Biochemist: Which surface of Thioesterase-3, from Thermoactinomycetaceae, does this 83-residue minibinder cover?

Target: MRHEFHLTVRSTDVDMIGHVNHAKYLEYMEWARFEWLKKLGLSMDELTRRQLLPVVVHLRIDYRKELKLDEQVKIISEPIRSGTKSSVVGQKAFNSRGDLACEAEITWVLIDAKRRKAVELPSEVKSLLQSV

Starting binder: SVFKSPRDFAKTIFDLYKKNGGFSKDIEKAVDEFSKQTGMSFDMILNLLKTFFDSYSPEGPGALEIFKDAAEIAVEVYKDLNN

Backbone model:
């Protein structure tokens, strides 16, 4: 199951040349992942109630094209694979013309805040990678 | 093996980072050895280390224990995804 997230590049996101800082691409990807989790029933409030912290363990990102002020950006997130405790998701950001601006592969876990240990992925997350 | 555990590796890296004021060839050698020991790629391990030290002061309270925990989780995740 894939997820689609939309944003508009803000003036605070760009440098003096009008291009989005590369660190901001990661922030956009994070917003998309949080919105995706929320749609699965795992809002930040719900994760806090369960005493769980989402943590990125590994990230690979390739930058392809610049993003500019006021550009409409679409981020597509899709499950790639998972283990018992870890999830790998792929994310692609497209500019307003439909060009691939960047793509990433993110590995993440949920940490039990008290035990400081990764937990088994909840059923809401496991359902993303059901295959036939 | 050179490192008894991910926490042992983390301790070694933490001490070297503080001693040298940053990344060094000694850290790269330790990363290379841990890569051989765990099967995790050199670049994966190095990226994890860079992310941690860019985000977290080694002088902060509990920094070493947080780093040891992060190392354990990273190895656990690698094993989880590779069976």
């Amino acid at each position: 199951m894939r997820h689609e997230f939309h944003l508009t590049v803000r003036s605070t996101d760009v440098d003096m040349i009008g291009h989005v800082n590369h660190a901001k691409y990661l922030e956009y990807m994070e917003w998309a992942r949080f919105e995706w989790l929320k749609k699965l029933g795992l809002s930040m409030d719900e994760l806090t109630r369960r005493q769980l912290l989402p943590v990125v363990v590994h990230l690979r990102i390739d930058y392809r094209k610049e993003l500019k002020l006021d550009e409409q950006v679409k981020i597509i997130s899709e499950p790639i694979r998972s283990g018992t405790k870890s999830s790998v998701v792929g994310q692609k950001a497209f500019n307003s013309r439909g060009d691939l601006a960047c793509e990433a592969e993110i590995t993440w876990v949920l940490i039990d805040a008290k035990r400081r240990k990764a937990v088994e992925l909840p059923s809401e997350v496991k359902s993303l990678l059901q295959s036939v | 093996s050179v490192f008894k555990s991910p926490r042992d590796f983390a301790k070694t890296i933490f001490d070297l980072y503080k001693k040298n004021g940053g990344f060094s060839k000694d850290i790269e050698k330790a990363v290379d050895e841990f890569s051989k020991q765990t099967g995790m790629s050199f670049d994966m391990i190095l990226n994890l280390l860079k992310t941690f030290f860019d985000s977290y002061s080694p002088e902060g309270p509990g920094a070493l224990e947080i780093f040891k925990d992060a190392a354990e989780i990273a190895v656990e995740v690698y094993k989880d995804l590779n069976n």

Structural biologist: Its third and fourth helices lie against target strands bearing V57, V88 and I111, and the loop from G83 to S86. All structures and binding changes here are computed, with no measurement to confirm them. Each variant is compared with the template, the best design so far.

Biochemist: Does D to L at binder position 80 leave binding intact?

Structural biologist: D80 rests against that loop, hydrogen-bonding to the backbone of target T84, K85 and S86 and to the S86 side chain. Leucine is predicted to impair binding severely. No reliable pose emerges, plausibly because its side chain cannot form those bonds.

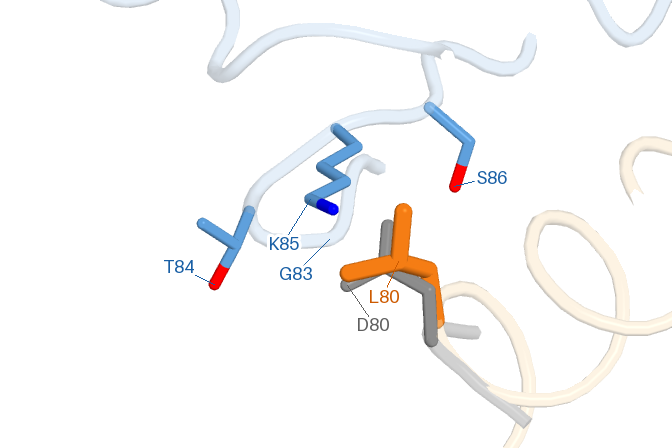
D to L at position 80, overlaid on the template pose beside target G83 to S86, with the old side chain gray, the new orange and target residues blue. Throughout, dashed lines are the polar contacts of just the one model drawn; the text follows the consensus of the predictions, so the two can differ.

Biochemist: How does D to S at position 80 alter the interaction?

Structural biologist: The same loop bonds are at stake, and the modelled interaction is greatly diminished. The binder's placement is uncertain; serine is polar, but probably too short, and it lacks the charge.

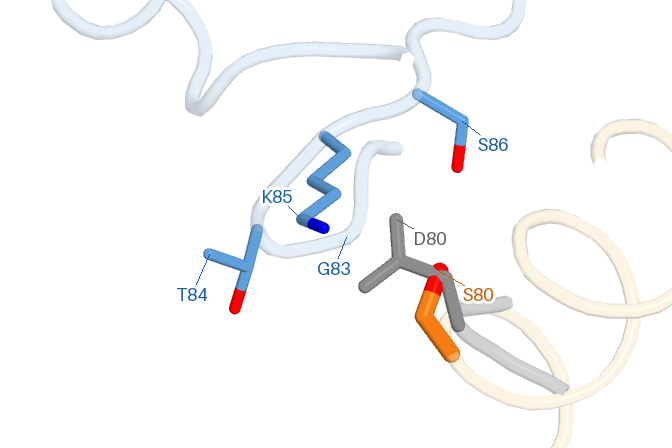
D to S at position 80, overlaid on the template pose beside target G83 to S86.

Biochemist: Could M to W at position 44 weaken the interaction?

Structural biologist: M44, in helix 3, only grazes target H58. Weakening is unlikely; predicted binding is much stronger. W44 packs against H58 and makes a backbone hydrogen bond with it. Binder T51 gains contact with H58 and a bond to the target's L59 backbone, while binder L81 gains a backbone bond to target R81. The broad ring may seat the whole binder better. This becomes the template.

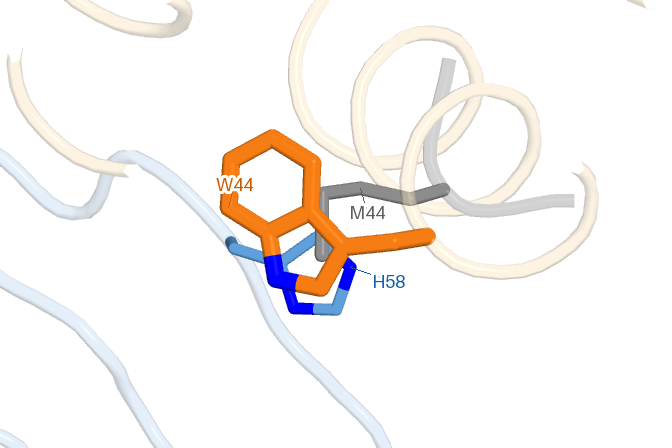
M to W at position 44, with target H58.

Biochemist: Judge E to D at position 76 with L to R at position 81: does binding drop?

Structural biologist: E76 forms a salt bridge with target K85, and L81 nestles against target S82, S86 and V88. Predicted binding drops sharply, with no dependable pose. Shortening the acid or putting charge into a packed site could each be responsible.

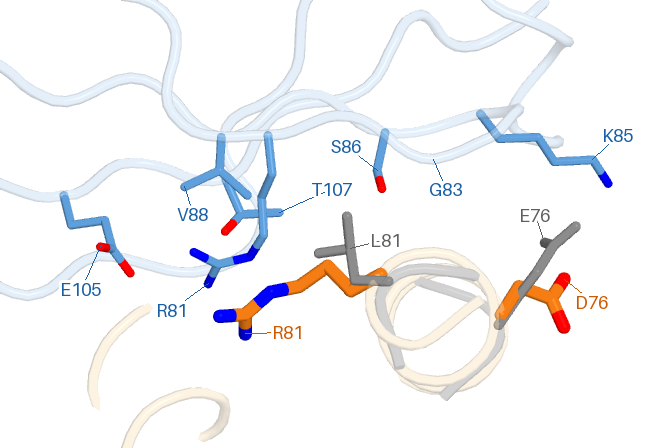
E to D at position 76 and L to R at position 81, near target R81, K85, S86 and V88.

Biochemist: Does D to E at position 80 leave binding intact?

Structural biologist: The aspartate bonds to the target loop, and glutamate is predicted to impair binding. It keeps those bonds, but binder V77 loses contact with target V57, and binder L81 with target S86. The extra length may nudge helix 4 out of position.

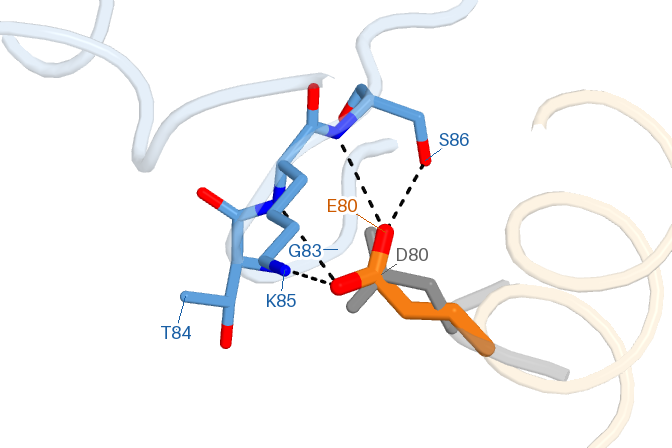
D to E at position 80, with target G83 to S86.

Biochemist: With W44 present, what does D to L at position 80 do?

Structural biologist: D80 holds the same loop in this template, and the computed interaction is again greatly diminished. No credible pose appears, suggesting that W44 cannot compensate for the missing hydrogen bonds.

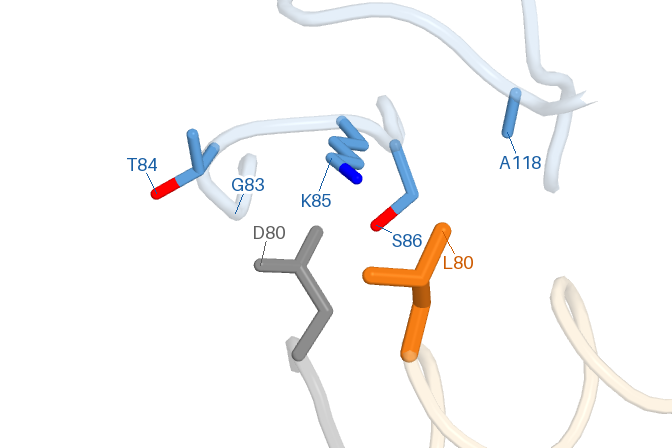
D to L at position 80, with target G83 to S86 and A118.

Biochemist: Could L to F at position 48 weaken the interaction?

Structural biologist: L48, in helix 3, lies against target V57. Phenylalanine is expected to strengthen binding instead. It touches the same valine, so the contacts alone do not explain the gain. F48 joins W44 in the template.

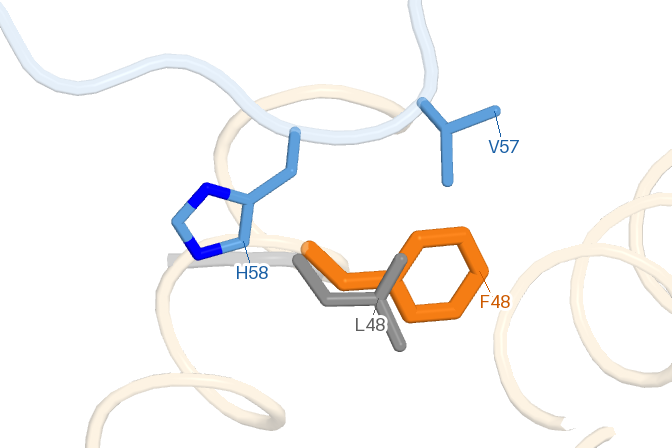
L to F at position 48, with target V57 and H58.

Biochemist: Judge D to G at position 69: does binding drop?

Structural biologist: D69, in helix 4, forms a salt bridge with target R116. Predicted binding holds steady. Glycine makes no lasting contact, so the bridge seems dispensable, perhaps because water competes for both charges. The template keeps D69.

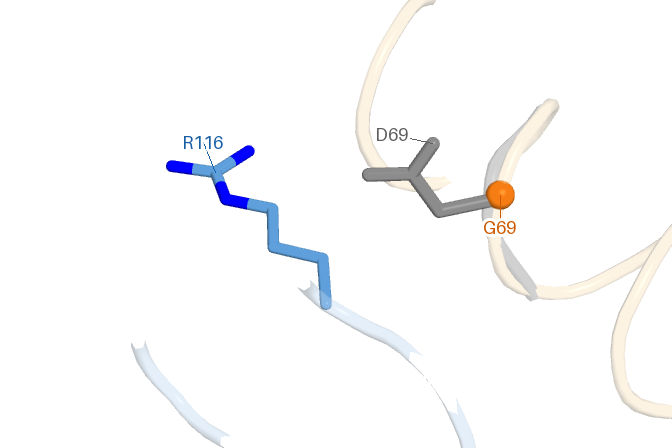
D to G at position 69, with target R116.

Biochemist: Do E to N at position 72 and D to L at position 80 together leave binding intact?

Structural biologist: E72 pairs with target K117, and D80 with the loop. Modelled binding is badly impaired, and the pose is unresolved. Leucine at 80 does that by itself, so this says little about position 72.

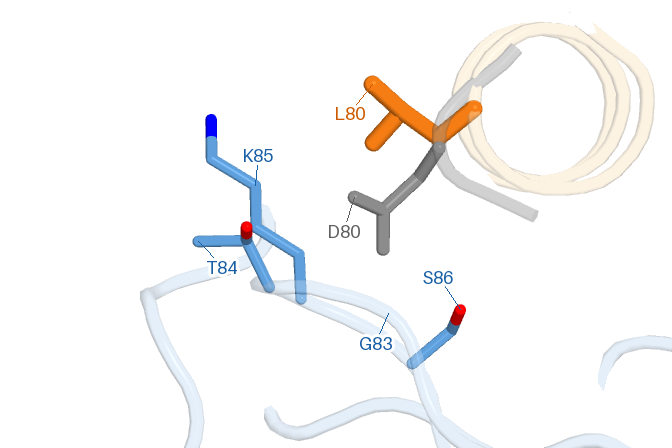
D to L at position 80, with target G83 to S86.

Biochemist: How do D to H at position 80 and L to T at position 81 alter the interaction?

Structural biologist: The original pair contacts the target loop and neighbouring strand residues, including V88. The predicted interaction is greatly diminished, with no trustworthy placement. Both hydrogen bonding and nonpolar packing may suffer, but their shares cannot be separated.

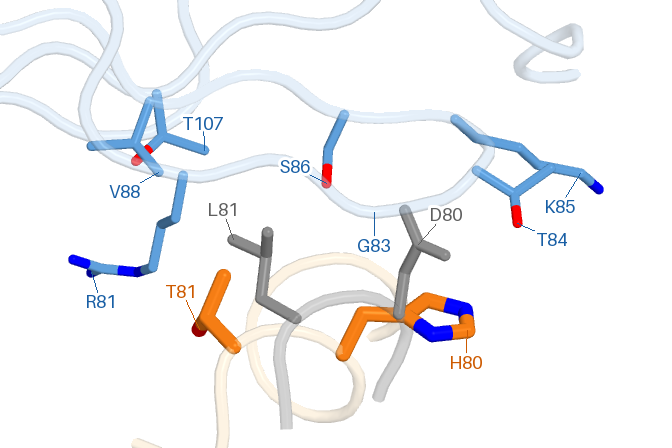
D to H at position 80 and L to T at position 81, near target G83 to S86 and V88.

Biochemist: Could D to E at position 8 with S to P at position 41 weaken the interaction?

Structural biologist: Neither D8, in helix 1, nor S41, in a binder loop, touches the target consistently. Binding is expected to stay similar. The replacements also make no persistent contact, which probably explains it. Neither is kept.

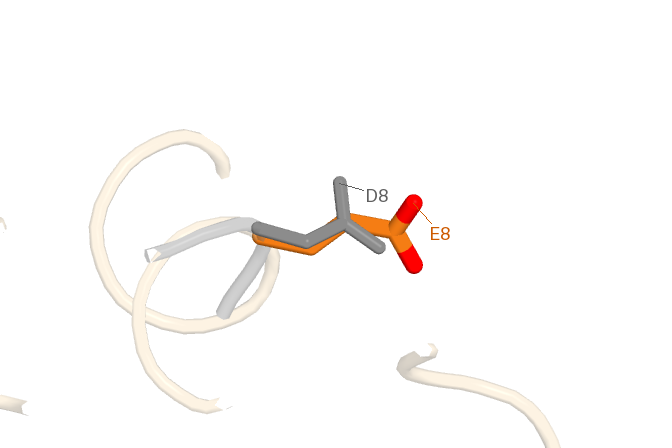
D to E at position 8, with no target residue near enough to draw.

Biochemist: Judge F to V at position 48: does binding drop?

Structural biologist: F48 sits against target V57. Computed binding holds about steady. Valine leans on target H58 instead, and binder W44 loses its backbone bond there. Since valine roughly matches phenylalanine while leucine trails it, size alone seems not to govern this position. F48 stays.

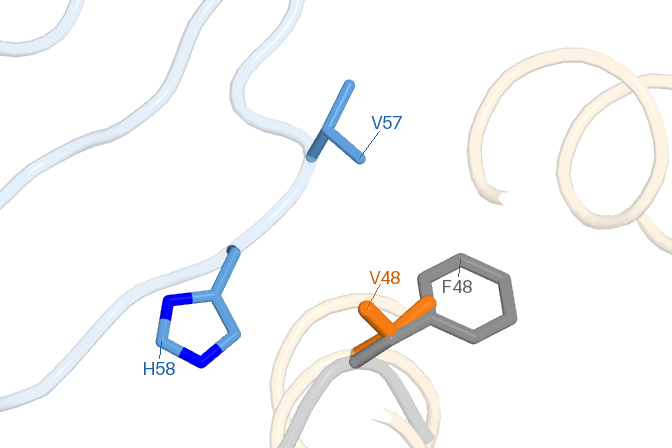
F to V at position 48, with target V57 and H58.

Biochemist: Does binding survive I to E at position 66 with D to N at position 80?

Structural biologist: I66, in helix 4, only brushes target R116, while D80 grips the loop. The prediction is severe impairment. E66 still just brushes R116. N80 bonds to the target's T84 backbone and S86 side chain but loses the K85 and S86 backbone bonds, although binder V77 gains contact with S86. Trading a carboxylate for a neutral amide is the likelier cause, though it is not isolated here.

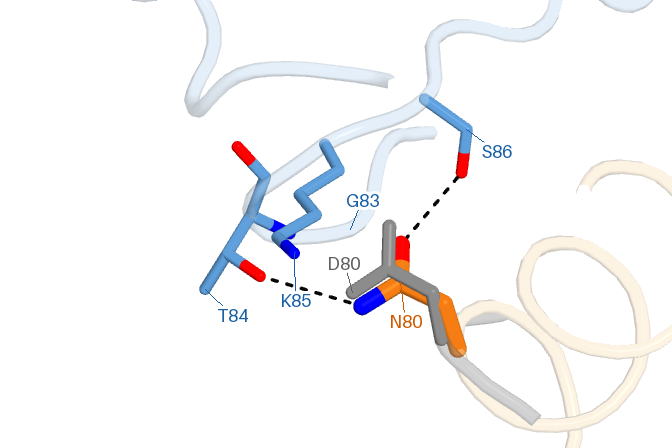
D to N at position 80, with target G83 to S86.

Biochemist: How does L to P at position 81 alter the interaction?

Structural biologist: Binder L81 meets target S82, S86 and V88 and has a backbone bond to target R81. The modelled interaction is greatly diminished. Proline scarcely reaches target G83, and the binder shifts: its R7 and N47 find new backbone partners, but W44 loses its bond to target H58, and T51 its packing against V57 and H58. Proline probably both removes packing and distorts the helix end.

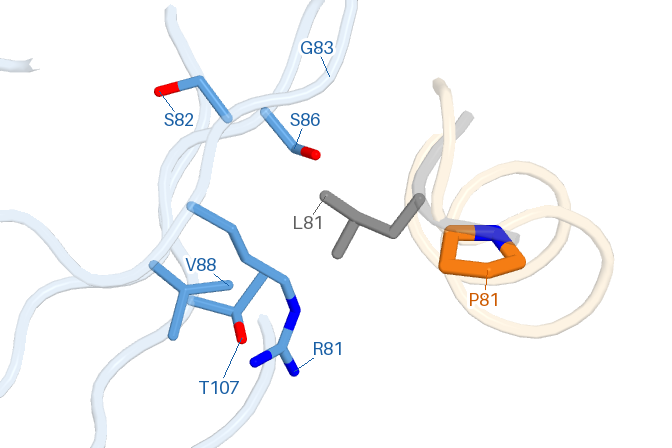
L to P at position 81, near target R81, S82, G83, S86 and V88.

Biochemist: Could D to Y at position 80 weaken the interaction?

Structural biologist: It replaces the acid bonded to target T84 through S86, and yes, predicted binding is far weaker. No convincing pose results; the bulky, neutral ring presumably cannot fit the loop as aspartate does.

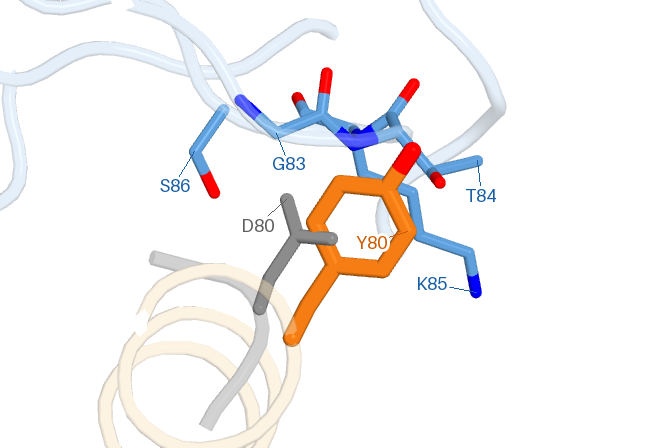
D to Y at position 80, overlaid on the template pose beside target G83 to S86.

Biochemist: Judge A to F at position 74: does binding drop?

Structural biologist: A74, in helix 4, lightly touches target V57. Computed binding drops steeply. The ring only skims V57 and H58, while binder F48 loses its packing against V57, and T51 against both. Binder V77 does gain contact with target S86, but the added bulk probably props helix 3 away from the strand.

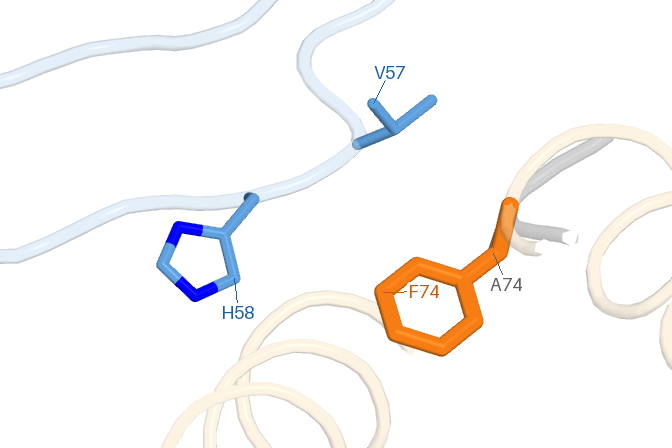
A to F at position 74, with target V57 and H58.

Biochemist: Do D to L at position 54 and S to Q at position 55 leave binding intact?

Structural biologist: Both original residues sit in helix 3 without stable target contacts. Yes, and predicted binding improves. L54 packs against target L26, Q55 hydrogen-bonds to the target's V56 backbone, and binder E76 gains packing against target K85. A nonpolar partner for L26 and a longer polar reach may both help, though neither can take sole credit. Both enter the template.

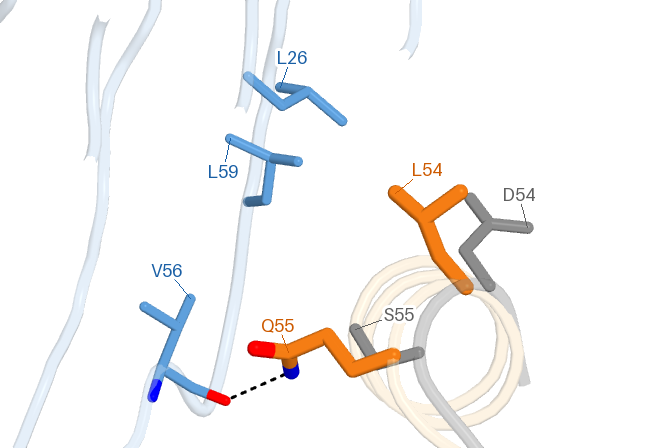
D to L at position 54 and S to Q at position 55, with target L26, V56 and L59.

Biochemist: Which design is best overall?

Structural biologist: The one carrying W44, F48, L54 and Q55. It has a confidently modelled interface and is predicted to bind far better than the start.

Its sequence: SVFKSPRDFAKTIFDLYKKNGGFSKDIEKAVDEFSKQTGMSFDWILNFLKTFFLQYSPEGPGALEIFKDAAEIAVEVYKDLNN

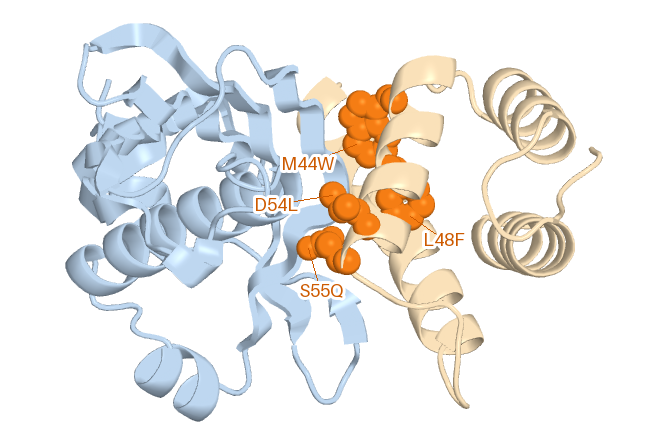
The final complex, target pale blue and binder pale orange, with side chains that differ from the start as orange spheres.

Biochemist: What does this target want from a binder?

Structural biologist: The predictions favor aspartate at 80, whose short, charged side chain seems matched to the target loop's backbone amides; even glutamate falls short. Beside it they favor leucine at 81, with I73 and V77 supplying further nonpolar contact. Along helix 3 they favor tryptophan at 44 against target H58, phenylalanine or valine at 48, and leucine at 54 together with glutamine at 55, while T51 bonds to the strand's backbone.

Binder acids at 69, 72 and 76 meet positive target residues, though the first appears optional and the others are never changed alone. The things to avoid are replacing D80, putting proline at 81 and crowding position 74 with a large ring.